# Shaping a Minibinder Interface on PrpE

The starting design is a 68-residue minibinder modelled against the asymmetrical bis(5'-nucleosyl)-tetraphosphatase PrpE. All structures and binding outcomes here are computed predictions, and none comes from an experiment.

Target sequence: MKIDIIGDVHGCLEELEELLFKLGYQIKNGTYQHSNNRQIVFVGDITDRGPDSIKVIKLVYQLVKEKLAYYIPGNHCNKLYRFFQGNKVMEKHGLETTTAEYRSLSKEKQNNIKHKFIELYERSPLYLHLKNINVIIAHAGIPEHLIGKKDKRTKTFVLYGDITGEFDTTGKPIRRDWAKHYHGDSWIVYGHTPVLEPRVVNHTINIDTGCVFGNKLTAYRFPEKEFVSVASRQPFIAEKFTDFNVSNEH

Starting binder sequence: QDYSLFGLSPKQQKRLARRALEEYPEYLTPSQKRAAQRIVRAKNGSDLSFLEDDDDDDAIDLFAFFFF

Folding the sequences together gives this model.
């Protein structure tokens, strides 16, 4: 099984397409294909904040429909799903950029993208366990005792991470460094928490290198076990990144 | 027993439920408002077992306002 696992895209279409090209994918029949039959895995959070969230939805939908990619939900995509289901959601923390793009479309195009996203989201697994290579892809990670579960606690962990319930002085939620206590045999590849460089702790790999915050978009290749990245085109925002060497106080 | 969808203490759940009712009431469904009010009035964490029985994700969505 040959896969490329891609970190949080957040509407960064140009960076995503550049990364796919660097990984050896080429456009065939309106979608990205690899001559070595590689498949893409998105770790969630394909929308919000970045400039082209609607176009990223269209690309990911087509890739998944053609069985060229897997998609798992992230917390931003879960929020967009609730918005499309008619729920009142707070259009903050990046959702406002996706809903602004959506509202700029004709009603016909709005209906089309809404139904595509709902289909994509509803058919996706909460997390992906590739048993033949012993790899788990979970948006915010997953601890040993939740592997194989699909209950509400597992849903909140994989979407929102290991939150403490406390907030720092800027109002940002404080999360535990769950990876330090992970001792499972399965490799966990995840995102959600932006880091400047891919972070390997025990059998866990954080590949969210904060593309939408101006750093880079990173893929992890299997079975090669290689990182491949492209530079972000977005403004750099240093305070969005976690430095686990400084934040060990929690 | 810890009856929390996010692993929060009973005190933390009360604090956030109170915040949701006070600061963001227009973003809560009637079911979410009732759940938040039950959380605020609960005397013990064991009174919150209903959070695990909700077949839709209304209780998850109640607290998700705070976690980005």
């Amino acid at each position: 099984m040959k896969i490329d696992i891609i970190g949080d895209v957040h509407g960064c279409l140009e960076e995503l397409e550049e990364l796919l090209f660097k990984l050896g994918y080429q456009i065939k029949n309106g979608t990205y294909q690899h001559s070595n039959n590689r498949q893409i895995v998105f770790v969630g959070d394909i929308t919000d904040r970045g400039p082209d969230s609607i176009k990223v939805i269209k690309l990911v939908y087509q890739l998944v429909k053609e069985k060229l990619a897997y998609y798992i939900p992230g917390n931003h995509c879960n929020k967009l799903y609730r918005f499309f289901q008619g729920n009142k959601v707070m259009e903050k923390h990046g959702l406002e950029t996706t809903t602004a793009e959506y509202r700029s479309l004709s009603k016909e195009k709005q209906n089309n993208i809404k139904h595509k996203f709902i289909e994509l989201y509803e058919r996706s697994p909460l997390y992906l366990h590739l048993k033949n290579i012993n790899v788990i892809i979970a948006h915010a990670g997953i601890p040993e005792h939740l592997i194989g579960k699909k209950d509400k606690r597992t849903k909140t962990f994989v979407l929102y991470g290991d939150i403490t319930g406390e907030f720092d002085t800027t109002g940002k939620p404080i999360r535990r460094d769950w990876a330090k206590h992970y001792h499972g045999d399965s490799w966990i590849v995840y995102g959600h928490t932006p880091v400047l460089e891919p972070r390997v702790v025990n059998h866990t790999i954080n590949i969210d290198t904060g593309c939408v915050f101006g750093n880079k978009l990173t893929a992890y290749r299997f079975p090669e076990k290689e990182f491949v990245s492209v530079a972000s085109r977005q403004p750099f925002i240093a305070e969005k990144f976690t430095d686990f060497n400084v934040s060990n106080e929690h | 027993q810890d009856y929390s969808l996010f692993g929060l203490s009973p005190k933390q759940q009360k604090r956030l439920a109170r915040r949701a009712l006070e600061e963001y009431p227009e973003y809560l469904t009637p079911s979410q408002k009732r759940a938040a009010q039950r959380i605020v009035r609960a005397k013990n964490g064991s009174d919150l077992s209903f959070l695990e029985d909700d077949d839709d994700d209304d209780a998850i969505d109640l607290f998700a306002f705070f976690f980005f």

The binder's Phe6, Leu8, Leu16, Ile60, Ala64, Phe66 and Phe67 cover a largely nonpolar target surface formed by Thr156, Tyr160, Ile163, Phe167 and Pro173. Its Tyr24, Tyr27 and Phe65 gather around target Met90, while Arg15, Asp57 and Asp61 form salt bridges with target Glu166, Lys155 and Arg82, respectively. Throughout, residues numbered up to 68 are the binder's, and higher numbers are the target's.

## Step 1: Positions 60 and 64

With glutamate in place of Ile60 and isoleucine in place of Ala64, predicted binding is much worse. In the baseline, Ile60 rests against Lys152 and Thr156, and Ala64 against Tyr160; the mutant cannot be placed reliably. A partly buried charge or crowding at Tyr160 could be responsible. Neither mutation is kept.

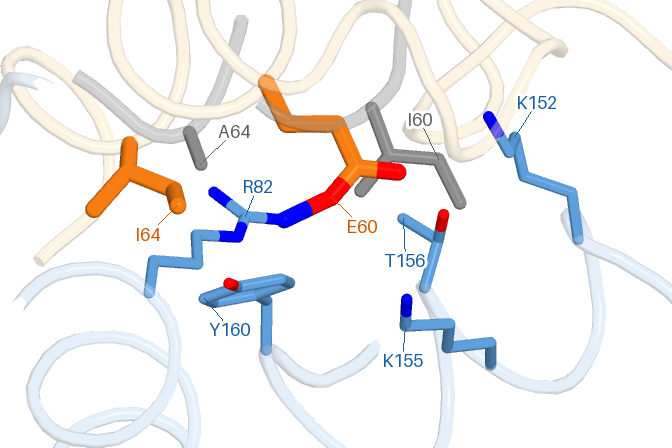
Glutamate in place of Ile60 and isoleucine in place of Ala64, with old side chains gray, new ones orange and target residues, including Thr156 and Tyr160, blue. These views use one predicted model apiece and draw its polar contacts as dashes; the description keeps to bonds found in a majority of the models.

## Step 2: Positions 45 and 61

If the binder takes proline in place of Gly45 and asparagine in place of Asp61, the complex is predicted to form more readily. Asn61 stays against Arg82, exchanging the salt bridge for a hydrogen bond. Position 45 makes no lasting target contact, though proline may stiffen the backbone. Either could supply the gain, and both enter the baseline.

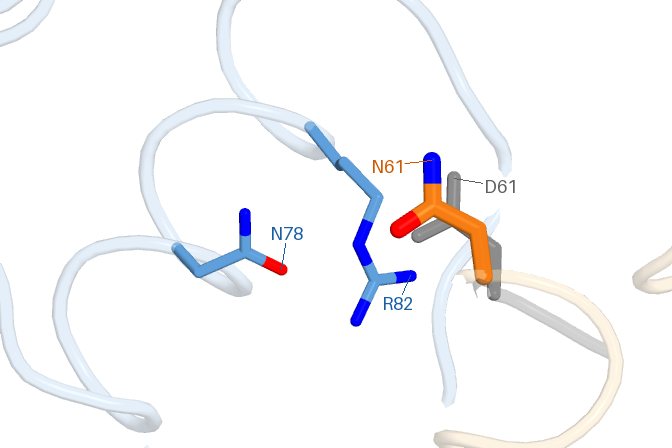
Asparagine in place of Asp61, with target Asn78 and Arg82.

## Step 3: Positions 44, 46, 54 and 65

Together, arginine in place of Asn44, glutamate in place of Ser46, serine in place of Asp54 and leucine in place of Phe65 help predicted binding. Positions 44 and 46 do not steadily engage the target, Ser54 preserves the backbone hydrogen bond to Lys152, and Leu65 still offers Met90 a nonpolar partner. Gln12 regains packing against Gly165 that lapses in step 2, but the contacts otherwise explain little. All four mutations carry forward.

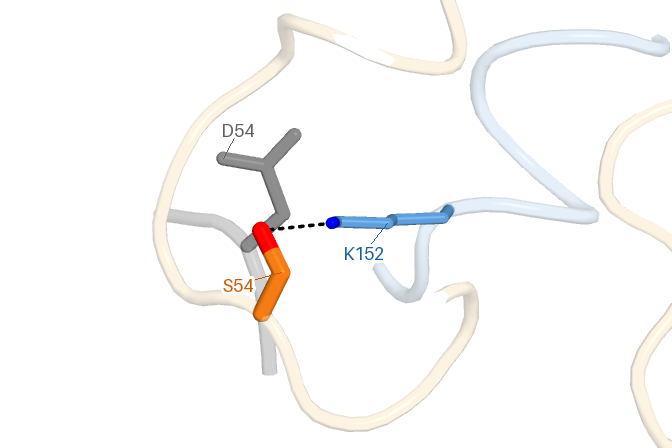
Serine in place of Asp54, with target Lys152.

## Step 4: Positions 5 and 27

Phenylalanine in place of Leu5 and aspartate in place of Tyr27 are expected to make a far looser binder than the baseline. Leu5 normally touches Lys152, and Tyr27 lies across Lys88, Val89 and Met90. No dependable complex emerges, plausibly because a short carboxylate cannot cover the surface that the ring does, although extra bulk at position 5 may contribute. The baseline stands.

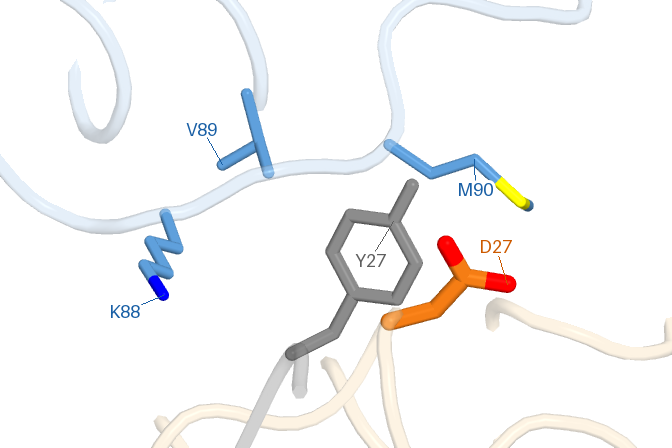
Aspartate in place of Tyr27, with target Lys88, Val89 and Met90.

## Step 5: Positions 5 and 68

With isoleucine in place of Leu5 and glutamate in place of Phe68, predicted binding holds about steady. Ile5 reproduces leucine's contacts. Glu68 gives up the ring's packing against His93, Lys172 and Pro173 for a salt bridge to Lys79, while Phe67 takes over the backbone hydrogen bond to Arg175. These exchanges appear to balance, and neither mutation is adopted.

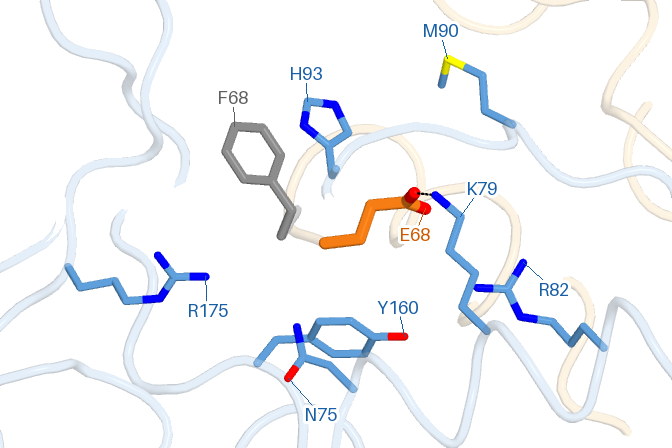
Glutamate in place of Phe68, with target Lys79, His93 and Arg175.

## Step 6: Positions 6, 16, 54 and 67

Given tyrosine in place of both Phe6 and Leu16, glycine in place of Ser54 and asparagine in place of Phe67, the complex is predicted to form far less readily. Position 6 loses Tyr160 and Ile163, Tyr16 trades Phe167 for a hydrogen bond to the Gly165 backbone, and Gly54 only grazes Lys152. Asn67 leaves the nonpolar surface for His93. Phe68 moves onto Ile163, apparently without making up for the lost hydrophobic packing. The set is discarded.

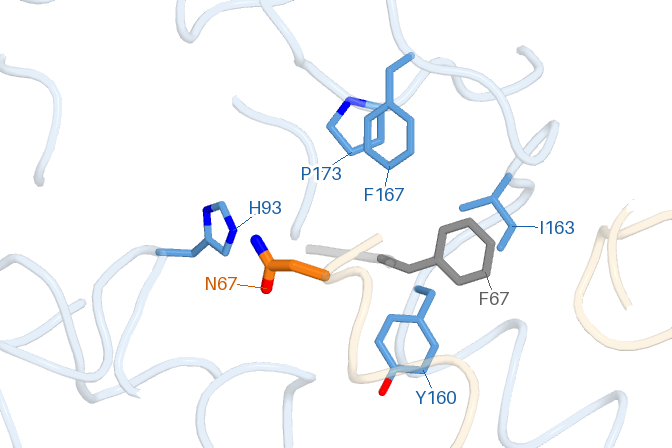
Asparagine in place of Phe67, with target His93, Tyr160, Ile163, Phe167 and Pro173.

## Step 7: Positions 27, 61, 64 and 68

Aspartate in place of both Tyr27 and Asn61, leucine in place of Ala64 and serine in place of Phe68 greatly hinder predicted binding. The binder's position becomes uncertain, so new contacts cannot be read. Removing rings from Met90 and Pro173 may cost packing, and leucine may crowd Tyr160. The baseline is unchanged.

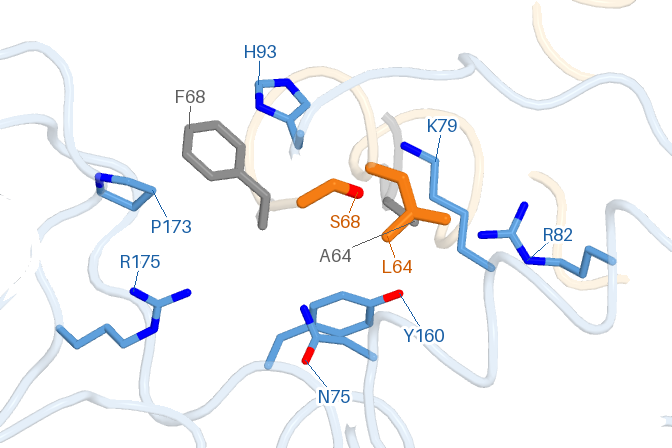
Serine in place of Phe68 and leucine in place of Ala64, with target His93, Tyr160 and Pro173.

## Step 8: Positions 6, 26 and 64

Methionine in place of both Phe6 and Ala64, with tyrosine in place of Glu26, gives a far looser binder by prediction. Met6 keeps the ring's partners, and position 26 still only brushes Lys88. Met64 reaches beyond Tyr160 to Asn78 and Arg82, while Leu5 loses its backbone hydrogen bond to Thr156. The longer side chain at 64 may unseat the binder, or flexible Met6 may fit less snugly than a ring. None is retained.

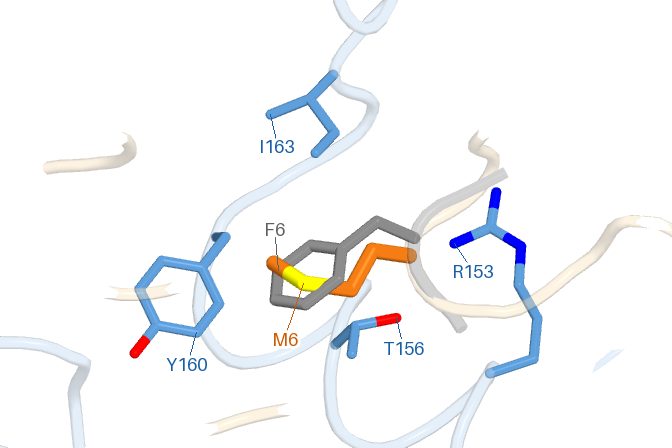
Methionine in place of Phe6, with target Thr156, Tyr160 and Ile163.

## Step 9: Positions 6 and 61

With aspartate in place of Phe6 and tryptophan in place of Asn61, computed binding worsens sharply. Asp6 loses Tyr160 and Ile163, scarcely reaching Arg153 and Thr156, and Trp61 lets go of Arg82. Leu5 and Leu8 also detach, while Phe63 occupies the former site of Phe6. This shift suggests that the patch prefers a hydrophobic ring to a charge. Both mutations are dropped.

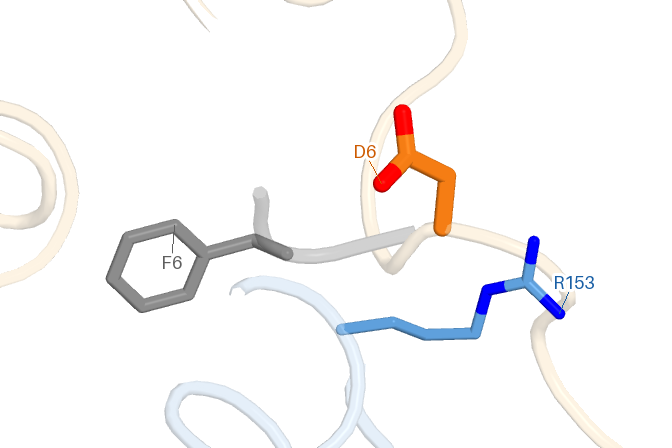
Aspartate in place of Phe6, with target Arg153 and the old binder superimposed on the new pose.

## Step 10: Positions 24, 60 and 66

If the binder carries glutamine in place of Tyr24, valine in place of Ile60 and asparagine in place of Phe66, the complex is expected to form much less readily. The original residues meet Met90, the Lys152–Thr156 pair and Phe167, respectively. Each replacement offers less nonpolar surface, which may explain why no convincing arrangement is found. The baseline remains.

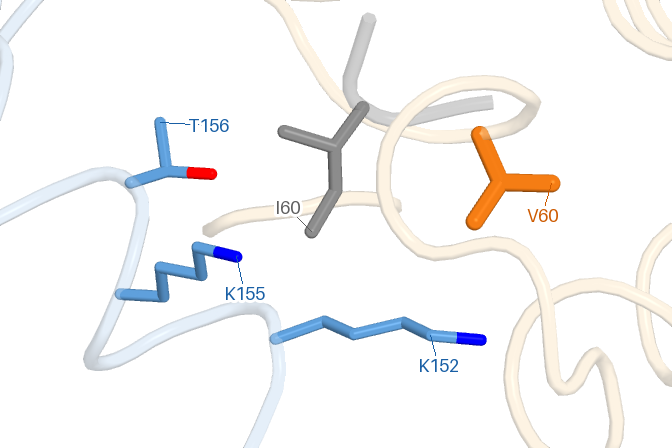
Valine in place of Ile60, with target Lys152, Lys155 and Thr156.

## Step 11: Positions 57, 61 and 66

Leucine in place of Asp57, glutamate in place of Asn61 and arginine in place of Phe66 strongly hinder modelled binding. Leucine cannot maintain the salt bridge to Lys155, and arginine probably suits Phe167 less well than a hydrophobic ring does. With the docking unresolved, it is unclear whether Glu61 pairs with Arg82. All three are set aside.

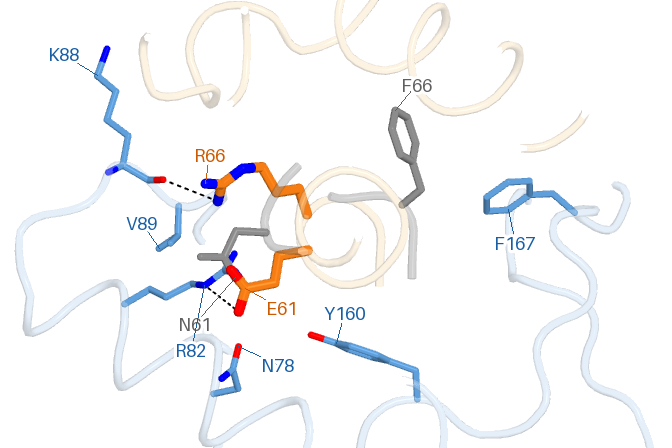
Glutamate in place of Asn61 and arginine in place of Phe66, with target Arg82 and Phe167.

## Step 12: Positions 15, 16, 27 and 68

Valine in place of Arg15, histidine in place of Leu16, arginine in place of Tyr27 and serine in place of Phe68 are predicted to make a much looser binder. No trustworthy placement results. Valine cannot replace the salt bridge to Glu166, His16 is a more polar partner for Phe167, and Arg27 might repel Lys88. These effects cannot be separated, and the baseline stays.

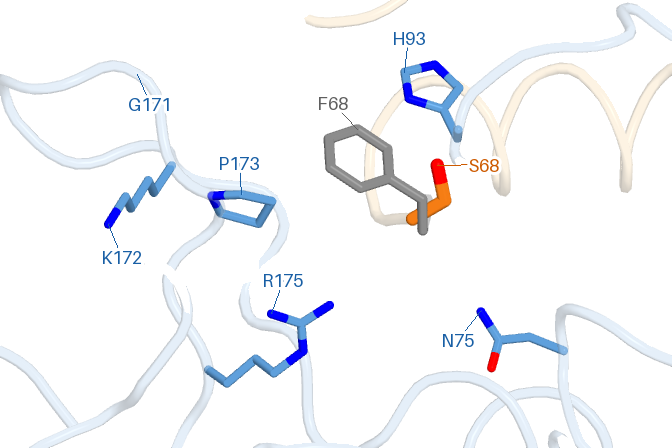
Serine in place of Phe68, with target His93, Lys172, Pro173 and Arg175.

## Step 13: Positions 54, 61 and 65

With aspartate in place of both Ser54 and Asn61, and phenylalanine in place of Leu65, predicted binding worsens. All three restore starting residues. Asp61 recovers the Arg82 salt bridge and Phe65 still meets Met90, but Asp54 barely reaches Lys152 and Gln12 slips off Gly165. Part of the earlier gain therefore seems to lie among these positions, and the reversions are rejected.

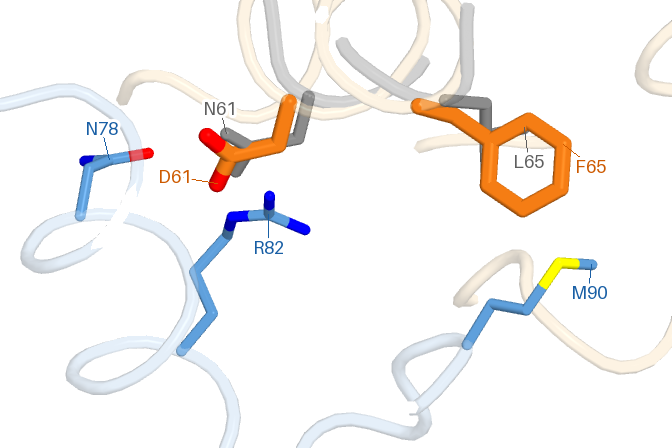
Aspartate in place of Asn61 and phenylalanine in place of Leu65, with target Asn78, Arg82 and Met90.

## Step 14: Positions 8, 26 and 66

Given lysine in place of Leu8, arginine in place of Glu26 and serine in place of Phe66, the complex is predicted to form far less readily. Its geometry is uncertain, but Ile163 and Phe167 would lose their nonpolar partners at 8 and 66, and Arg26 would bring like charge near Lys88. Nothing carries forward.

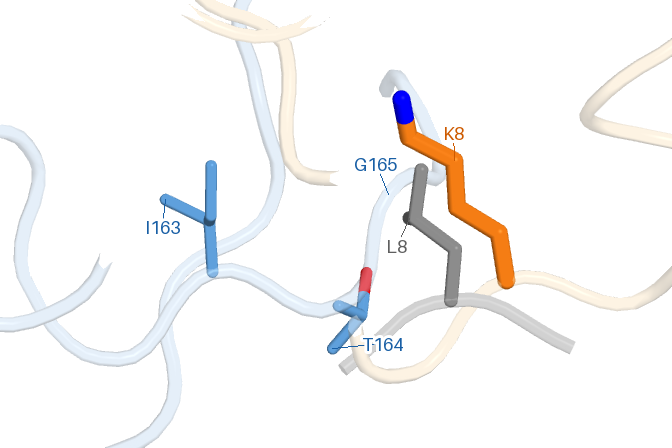
Lysine in place of Leu8, with target Ile163, Thr164 and Gly165.

## Step 15: Positions 5, 24 and 27

Phenylalanine in place of Leu5, aspartate in place of Tyr24 and glutamate in place of Tyr27 severely hinder predicted binding. No clear binding mode survives. Both tyrosines ordinarily lie against Met90, whose hydrophobic side chain is probably a poor neighbour for carboxylates, though Phe5 may again share the blame. The baseline holds.

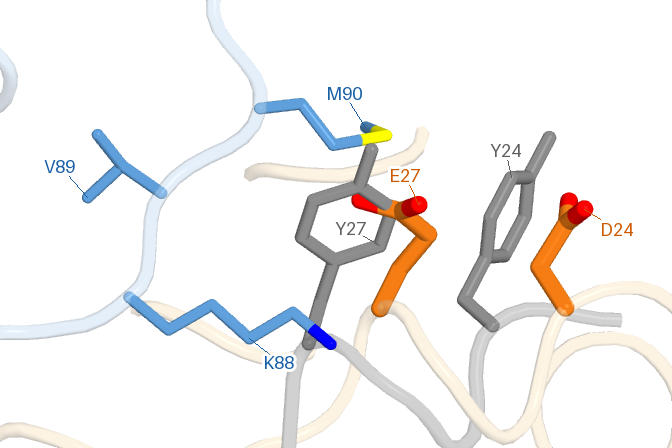
Glutamate in place of Tyr27 and aspartate in place of Tyr24, with target Lys88, Val89 and Met90.

## Step 16: Positions 22, 32 and 56

Arginine in place of Glu22, glutamate in place of Gln32 and threonine in place of Asp56 are expected to make a tighter binder. Position 32, previously unengaged, forms a salt bridge with Arg82, a plausible but unisolated source of the gain. Arg22 makes no lasting contact, and Thr56 keeps the backbone hydrogen bond to Lys152. The backbone bond to Thr156 passes from Leu5 to Phe6, while Leu8 releases Ile163 and Phe67 releases Tyr160. All three mutations are kept.

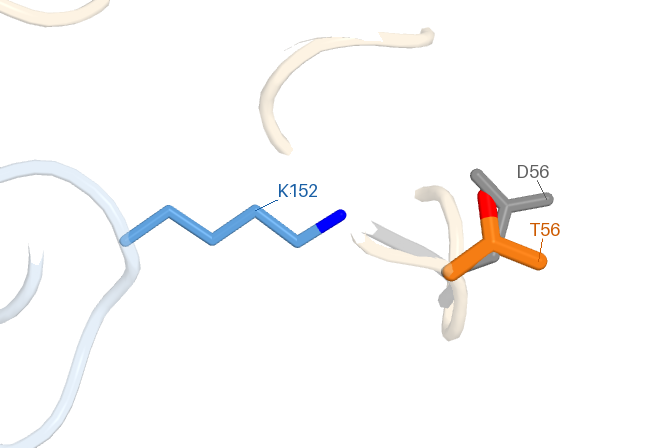
Threonine in place of Asp56, with target Lys152.

## What PrpE wants from a binder

The best design combines steps 2, 3 and 16. Its interface is confidently modelled, and its predicted binding is far better than at the start.

Final binder sequence: QDYSLFGLSPKQQKRLARRALREYPEYLTPSEKRAAQRIVRAKRPEDLSFLEDSDTDDAINLFALFFF

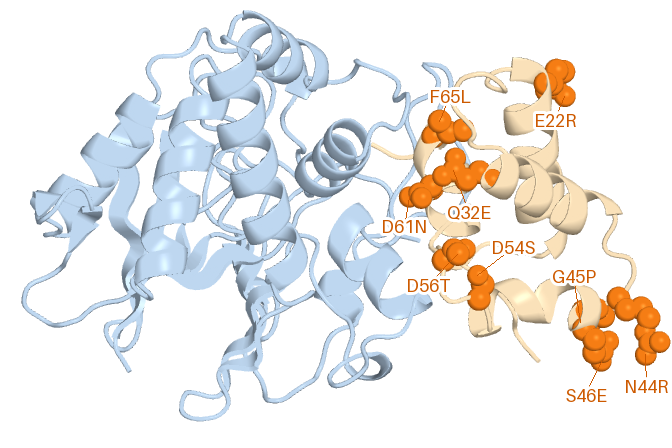
The final complex, with the target pale blue, the binder pale orange and side chains that differ from the start as orange spheres.

Because every step combines mutations, preferences at single positions remain inferences. The predictions favor hydrophobic cover for target Tyr160, Ile163, Phe167 and Pro173, supplied by binder Phe6, Leu16, Phe66 and Phe67. They also favor tyrosines at 24 and 27 against Met90, isoleucine at 60 against Thr156, and a small alanine at 64 against Tyr160.

Around this core, they favor complementary charges: binder Arg15 with Glu166, Glu32 with Arg82, Glu52 with Arg153 and Asp57 with Lys155. Neutral polar residues serve at 61, beside Arg82, and at 54 and 56, where the hydrogen bonds involve backbone. Leucine suffices at 65, and position 68 appears to tolerate a glutamate that reaches Lys79. The predictions disfavor added bulk at 64 and charged or small polar replacements for the rings at 6, 24, 27, 66 and 67.